User: The target is a bacterial VapC family toxin from a type II toxin-antitoxin system: MNLLLDTHALIWFLEGDDSLSVAAKEHIENPENINFVSVATFWEIAIKVSLNKLTMQMALHDFKQTIWENGLEVLPISIEHALFVSQLPFHHRDPFDRILIAQATIDNMAIVSRDKAMQFYNVKTVW

The starting antibody Fv is: VH: EVTLKESGPALVKPTQTLTLTCTFSGFSRHIVYLRGGWIRQPPGKALEWLANIYYNDQKKYNPSLKNRLTISKDTSKNQVVLTMTNMDPVDTATYYCARAERFLFGVWGQGTMVTVSS VL: DIQMTQSPSSLSASVGDRVTITCLASEDINNRLAWYQQKPGKAPKLLIYAASDLASGVPSRFSGSGSGTDYTLTISSLQPEDFATYYCQQAYSSSVTFGGGTKVEIK

The predicted pose of the binder on its target:
Amino acid sequence: MNLLLDTHALIWFLEGDDSLSVAAKEHIENPENINFVSVATFWEIAIKVSLNKLTMQMALHDFKQTIWENGLEVLPISIEHALFVSQLPFHHRDPFDRILIAQATIDNMAIVSRDKAMQFYNVKTVW
Amino acid sequence: EVTLKESGPALVKPTQTLTLTCTFSGFSRHIVYLRGGWIRQPPGKALEWLANIYYNDQKKYNPSLKNRLTISKDTSKNQVVLTMTNMDPVDTATYYCARAERFLFGVWGQGTMVTVSS
Amino acid sequence: DIQMTQSPSSLSASVGDRVTITCLASEDINNRLAWYQQKPGKAPKLLIYAASDLASGVPSRFSGSGSGTDYTLTISSLQPEDFATYYCQQAYSSSVTFGGGTKVEIK
């Protein structure tokens, strides 16, 4: 199963935070699953750090290596991903959530997210 | 940073069972999600993967050795344990433990030499 | 199992030479290939993952390329500390397999 982690799930996983559900932990740690982090998530984190809205335990320049060390893969944004956003209903207005939904739909991934609003889209969710 | 150290006997007689222990240590969140594997290397020869164990206790074995291998873990001690039955002189090798990131090995122990002889 | 065929089995080169090592997989591994360096008496060290991504602390003279079944490790300017044996490894299948190794000797 291909999993796409949202920003909160990623941070909670990397920090060992108990806010990450038991089911999410077990899916992420299953070696038959491939765990992806969107380039959009890196962008969102960078914005929040620049605005002093997010403090991380690690330096941002170490972040790509930390993703790899935890068995996570970076998912690029394609033109197809970007254009698909125009077809999404407005259950969310957050552009970062909308691109994750587009990527998961196009690439047939399940989203790891606590956000119940994800269920209003035709995507698989894990929580 | 996580570090790994192998422990076990340096000498085993033919037909005996080998038990090797890998101890994980350090101040890394990686110890919270304990996963590891074993790789061996006969003197002057290539690396040969033996087994991996993952956080959810899922286990993977080299198919050619599956009937001789058992991998387990003790999360309270941060240990991964390999057992290999019916040892033979051809099993003489350096045995490494490593941290498994799916099917990759980013952090290795120093290795332990195991000699199988009469 | 996915068989990994590595060539050459050994080579000798001078400091400053460009060195190329190849690895062939028996089936498409979708860029899930790693390279390891092993110095005598030491454990292997991960150099490259995902075919082309450098692990932390690896000098930029090391590079990886390829796709599908054909992969290459390149050392752009060989240094004395690069004397080692190099292994490729497919990370596509849970039944992990390594190449046979390439011993690099400095003239």

Where do they meet?

Advisor: Numbering each chain sequentially, the VH loops cover target Phe13 to Glu15, Lys25, the stretch around Glu29 and Pro31, and Glu69 and Asn70. VL meets target Gln65, Trp68 and Glu73. All structures and binding outcomes here are computed, with none measured experimentally. Each variant is compared with its parent, the best design so far.

User: VH His30 touches target Glu69 and hydrogen-bonds to Asn70, while VL Ser56 touches target Gln65. Should VH p.His30Thr/VL p.Ser56Gly be considered a downgrade?

Advisor: Yes, a large predicted downgrade, with no reliable pose. Threonine may fall short of the target and glycine may loosen CDR-L2, but their effects cannot be separated.

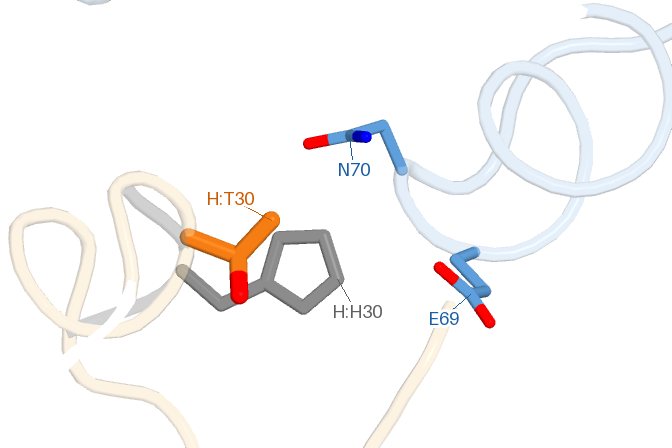
VH p.His30Thr is overlaid on the parent's pose near target Glu69 and Asn70, with the old side chain gray, the new orange and target residues blue. Throughout, dashed lines are the polar contacts of just the one model drawn; the description keeps to bonds found in a majority of the models.

User: VH Tyr33 rests against target Phe13, Lys25 and Glu29, and VH Arg99 grazes target Glu69. Is VH p.Tyr33Phe/p.Arg99Glu predicted to be an improvement?

Advisor: No, a big step backward in the prediction, leaving the antibody's placement uncertain. Losing the hydroxyl could matter, as could putting a negative charge near target Glu69.

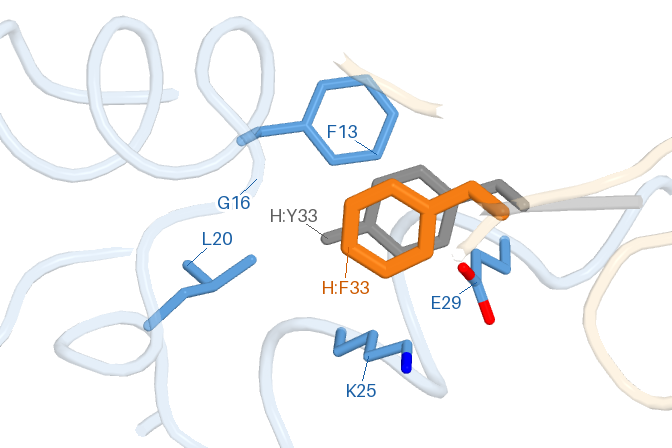
VH p.Tyr33Phe is shown with target Phe13, Lys25 and Glu29.

User: VH Tyr55 contacts target Glu29, and the VL framework's Tyr49 lies against target Trp68. Is VH p.Tyr55Thr/VL p.Tyr49Ile likely to strengthen binding?

Advisor: No, it is predicted to weaken it greatly. No dependable pose emerges. Isoleucine may cover the tryptophan poorly, though either substitution could be responsible.

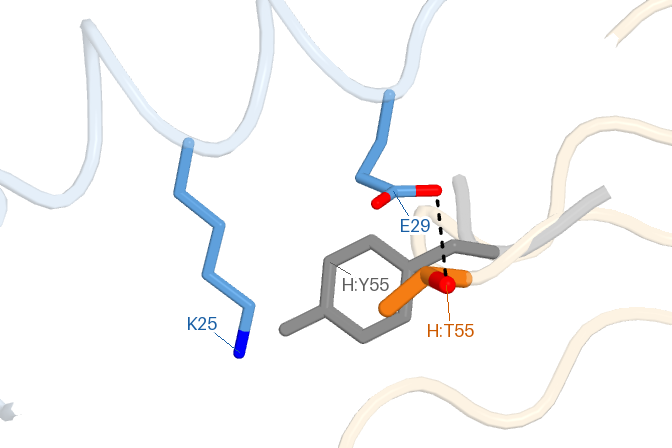
VH p.Tyr55Thr appears beside target Lys25 and Glu29.

User: VH Asn56 skims target Glu26 and Glu29 through Pro31, and VL Tyr49 meets target Trp68. Is VH p.Asn56Gln/VL p.Tyr49Phe a downgrade?

Advisor: Yes, a severe predicted downgrade, without trustworthy contacts. Phenylalanine keeps the ring, so the missing hydroxyl, the longer amide in CDR-H2, or both may be costly.

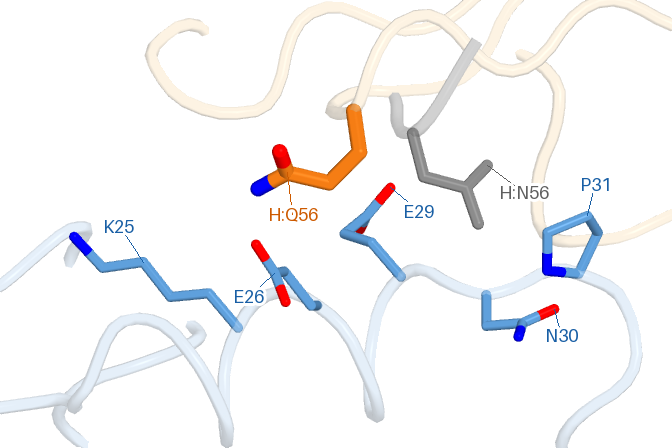
VH p.Asn56Gln is drawn with target Glu26, Glu29, Asn30 and Pro31.

User: VH Lys60 forms a salt bridge with target Glu32, and VH Arg102 hydrogen-bonds to the target backbone at Pro31 and Asn33. Would VH p.Lys60Tyr/p.Arg102Pro improve on the parent?

Advisor: No, it is modelled as a major setback, with no settled pose. Tyrosine gives up a charge, while proline cannot donate those hydrogen bonds and may distort CDR-H3.

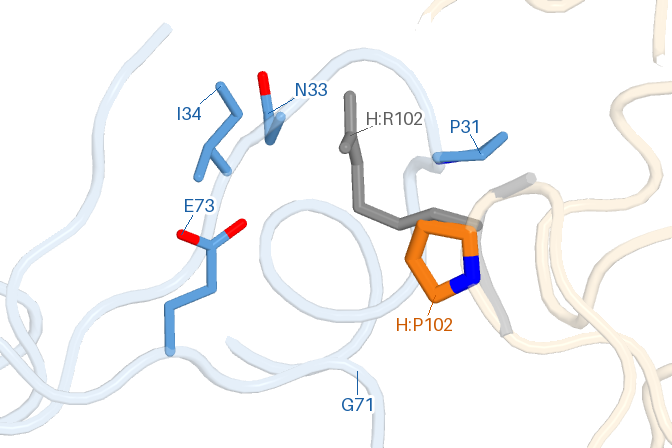
VH p.Arg102Pro is shown near target Pro31, Asn33 and Ile34.

User: Near that same VH Arg102, VH Leu104 brushes target Trp68. Is VH p.Arg102Tyr/p.Leu104Val likely to strengthen binding?

Advisor: No, predicted binding is far weaker, and the complex is poorly defined. Tyrosine probably cannot reproduce arginine's multiple hydrogen bonds, and valine shortens the reach toward the tryptophan.

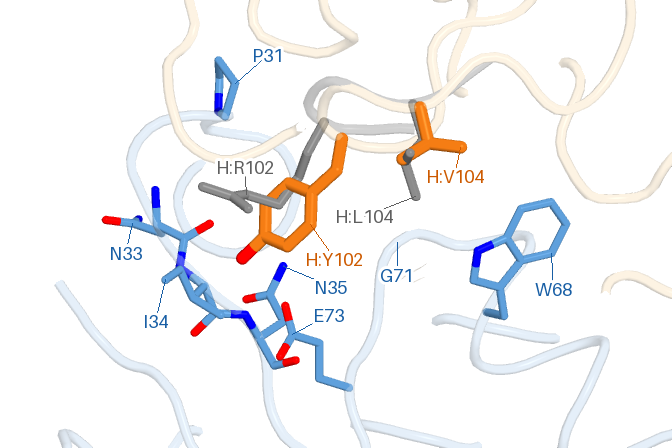
VH p.Arg102Tyr/p.Leu104Val is overlaid on the parent's pose near target Pro31, Asn33 and Trp68.

User: VH p.Tyr33His alone changes the CDR-H1 ring lying against target Phe13, Lys25 and Glu29. Should it count as a downgrade?

Advisor: Yes, a steep predicted downgrade, with no convincing pose. This isolated substitution suggests that smaller, more polar histidine cannot fill tyrosine's place between those helical residues.

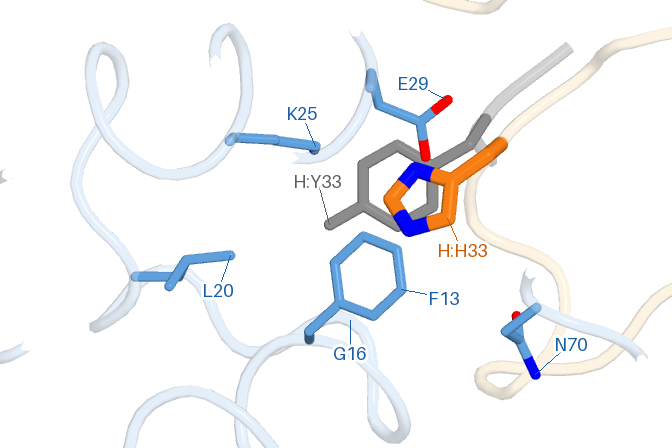
VH p.Tyr33His appears with target Phe13, Lys25 and Glu29.

User: VH Asn56 only skims the target around Glu26 and Glu29, and VL Ala55 has no consistent contact. Is VH p.Asn56Leu/VL p.Ala55Gln an improvement?

Advisor: Yes, a predicted improvement, and it becomes the parent. VH Leu56 settles against target Glu26 and Glu29, VL Gln55 reaches target Trp68, and VH Tyr33 gains a hydrogen bond to the target's Phe13 backbone. Leucine plausibly suits the glutamates' nonpolar stems, while glutamine spans a gap alanine cannot. Neither earns the credit alone.

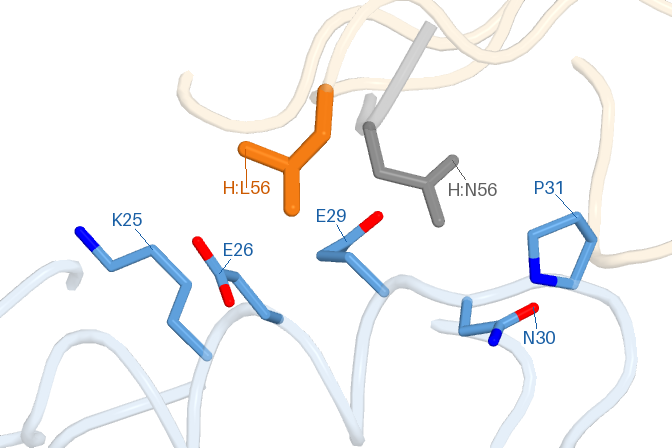
VH p.Asn56Leu is drawn beside target Glu26 and Glu29.

User: VH Val32 lacks a lasting contact, and VH Tyr55 leans on target Glu29. Is VH p.Val32Gln/p.Tyr55Ser likely to strengthen binding?

Advisor: Yes, stronger binding is expected, and both substitutions carry forward. VH Ser55 hydrogen-bonds to target Glu29, while VH Gln32 finds no steady partner. A compact hydroxyl donor may suit the carboxylate better than a bulky ring, although glutamine could also contribute.

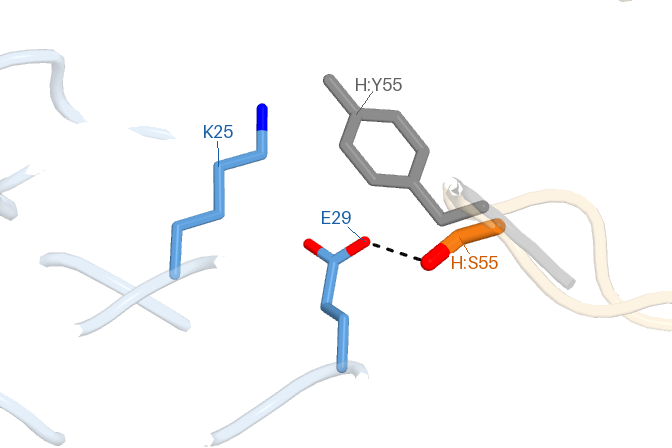
VH p.Tyr55Ser is shown with target Lys25 and Glu29.

User: VH Gln58 now hydrogen-bonds to the target's Glu29 backbone and touches Pro31. Is VH p.Gln58Ile a downgrade?

Advisor: Yes, a large computed downgrade. The antibody adopts a different pose, with VH Ile58 against target Phe13 and Leu72. Isoleucine's side chain cannot hydrogen-bond, so the glutamine may help hold the parent's orientation.

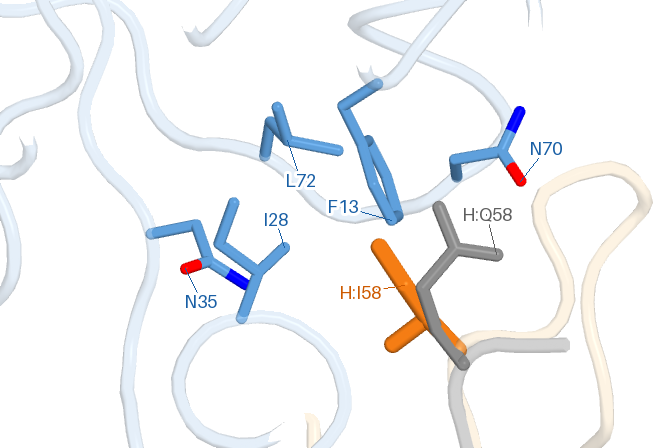
VH p.Gln58Ile appears near target Phe13 and Leu72, with the parent overlaid on the variant's pose.

User: VH Leu56 covers target Glu26 and Glu29, and VH Gly106 scarcely reaches target Trp68. Would VH p.Leu56Arg/p.Gly106Met be an improvement?

Advisor: No, a long step backward is predicted, with no clear pose. Arginine looks complementary to the glutamates but may fit poorly, or methionine may crowd CDR-H3.

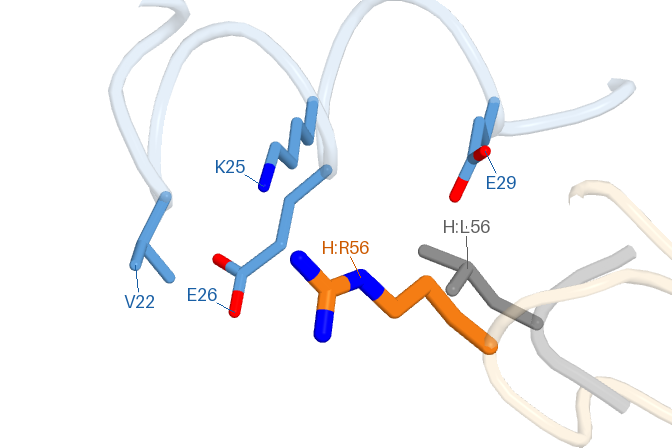
VH p.Leu56Arg is drawn with target Val22, Lys25, Glu26 and Glu29.

User: In this parent, VH Arg35 hydrogen-bonds to target Asn70. Is VH p.Arg35Tyr likely to strengthen binding?

Advisor: No, modelled binding weakens sharply. VH Tyr35 merely grazes target Phe13 and Glu29, and a new bond from the VH His30 backbone to target Asn70 does not compensate. Arginine's reach and charge probably suit this acidic neighbourhood.

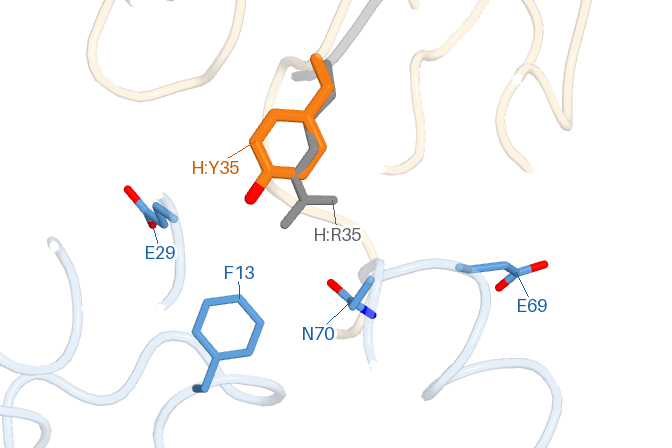
VH p.Arg35Tyr is shown among target Phe13, Glu29, Glu69 and Asn70.

User: VH Leu56 meets target Glu26 and Glu29, while VH Arg102 holds the target backbone and now touches Ile34. Is VH p.Leu56His/p.Arg102His a downgrade?

Advisor: Yes, a major predicted downgrade, with contacts too uncertain to explain it. Histidine is more polar than leucine and shorter than arginine, and either difference could hurt.

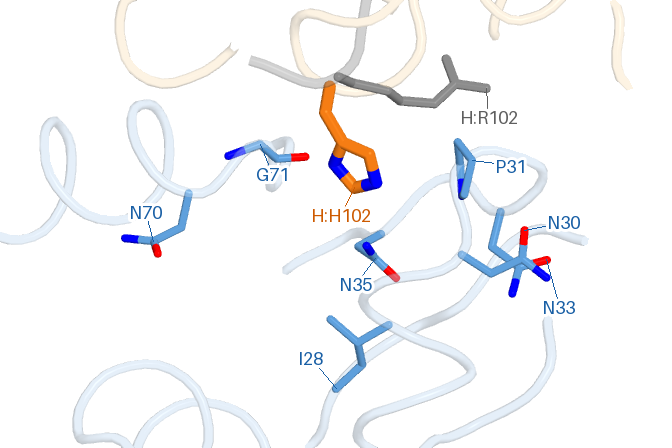
VH p.Arg102His appears near target Pro31 and Asn33.

User: VH Glu101 lies against target Trp68 and Glu69, next to the backbone-binding VH Arg102. Does VH p.Glu101Trp/p.Arg102Ile improve on the parent?

Advisor: No, it is predicted to fall far behind, and cannot be placed reliably. Tryptophan may be too bulky, and isoleucine cannot supply arginine's hydrogen bonds.

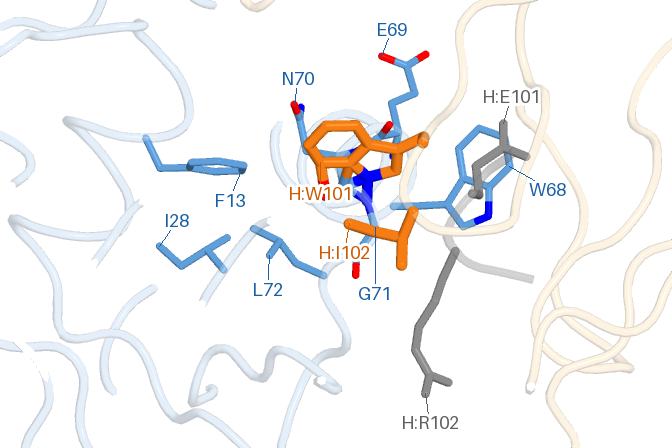
VH p.Glu101Trp/p.Arg102Ile is drawn with target Trp68, Glu69 and Asn70.

User: VH Ser55 hydrogen-bonds to target Glu29, and VL Gln55 rests on target Trp68. Is VH p.Ser55Leu/VL p.Gln55Leu likely to strengthen binding?

Advisor: No, much weaker binding is expected, without a credible pose. Losing serine's hydroxyl is a plausible cause, but the VL position may also prefer a polar residue.

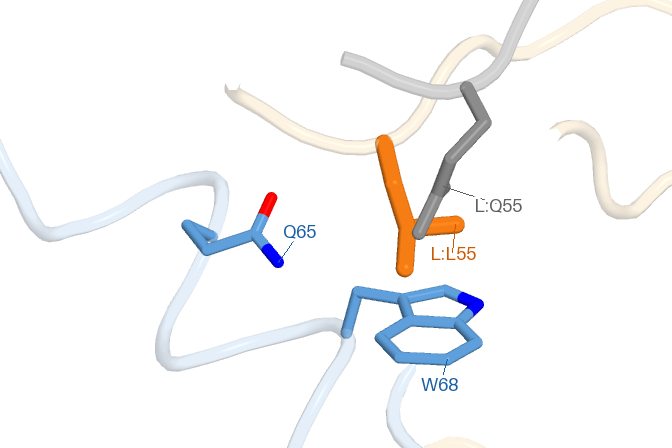
VL p.Gln55Leu is shown beside target Gln65 and Trp68.

User: VH Lys60 still forms its salt bridge with target Glu32. Should VH p.Lys60Tyr alone be considered a downgrade?

Advisor: No, it is a predicted upgrade and is kept. VH Tyr60 lies against target Pro31 and Glu32 and hydrogen-bonds to the latter, apparently adding ring packing while retaining a polar link. This points to VH p.Arg102Pro as the problem in their earlier pairing, though the parent differs.

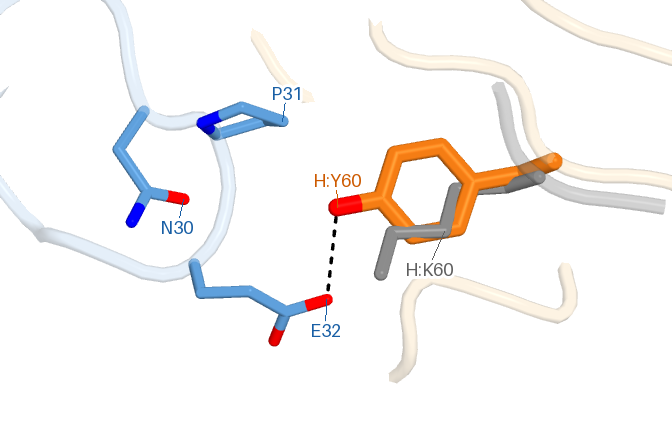
VH p.Lys60Tyr appears with target Asn30, Pro31 and Glu32.

User: Which design is best overall?

Advisor: The variant carrying VH p.Val32Gln/p.Tyr55Ser/p.Asn56Leu/p.Lys60Tyr and VL p.Ala55Gln has a confidently modelled interface and is predicted to be far better than the start: VH: EVTLKESGPALVKPTQTLTLTCTFSGFSRHIQYLRGGWIRQPPGKALEWLANIYSLDQKYYNPSLKNRLTISKDTSKNQVVLTMTNMDPVDTATYYCARAERFLFGVWGQGTMVTVSS VL: DIQMTQSPSSLSASVGDRVTITCLASEDINNRLAWYQQKPGKAPKLLIYAASDLQSGVPSRFSGSGSGTDYTLTISSLQPEDFATYYCQQAYSSSVTFGGGTKVEIK

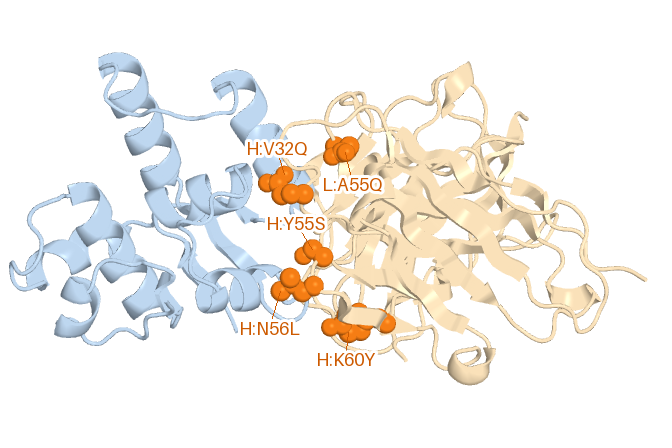
The whole complex shows the target in pale blue and the antibody in pale orange, with side chains that differ from the start as orange spheres.

User: What does this target want from a binder?

Advisor: The predictions favor hydrogen bonds combined with close packing around target Glu26 to Glu32. CDR-H2 provides both through small, polar VH Ser55, aliphatic Leu56, the Gln58 amide and aromatic Tyr60, while VH Tyr54 and Phe103 add rings against target Pro31.

They also favor donors that reach the target backbone: VH Tyr33 to target Phe13, VH Arg102 to target Pro31 and Asn33, and, in the final model, VH Gln32 to target Leu14. VH Arg35, VH Arg99 and VL Arg32 pair with target Glu29, Glu69 and Glu73, respectively, while VL Leu46, Tyr49 and Gln55 surround target Trp68.

The clearest things to avoid are histidine at VH 33, tyrosine at VH 35 and isoleucine at VH 58. Replacing VH Arg102 or VL Tyr49 also looks risky, although neither is changed alone. Overall, the predictions favor added packing where it preserves hydrogen bonding to the target.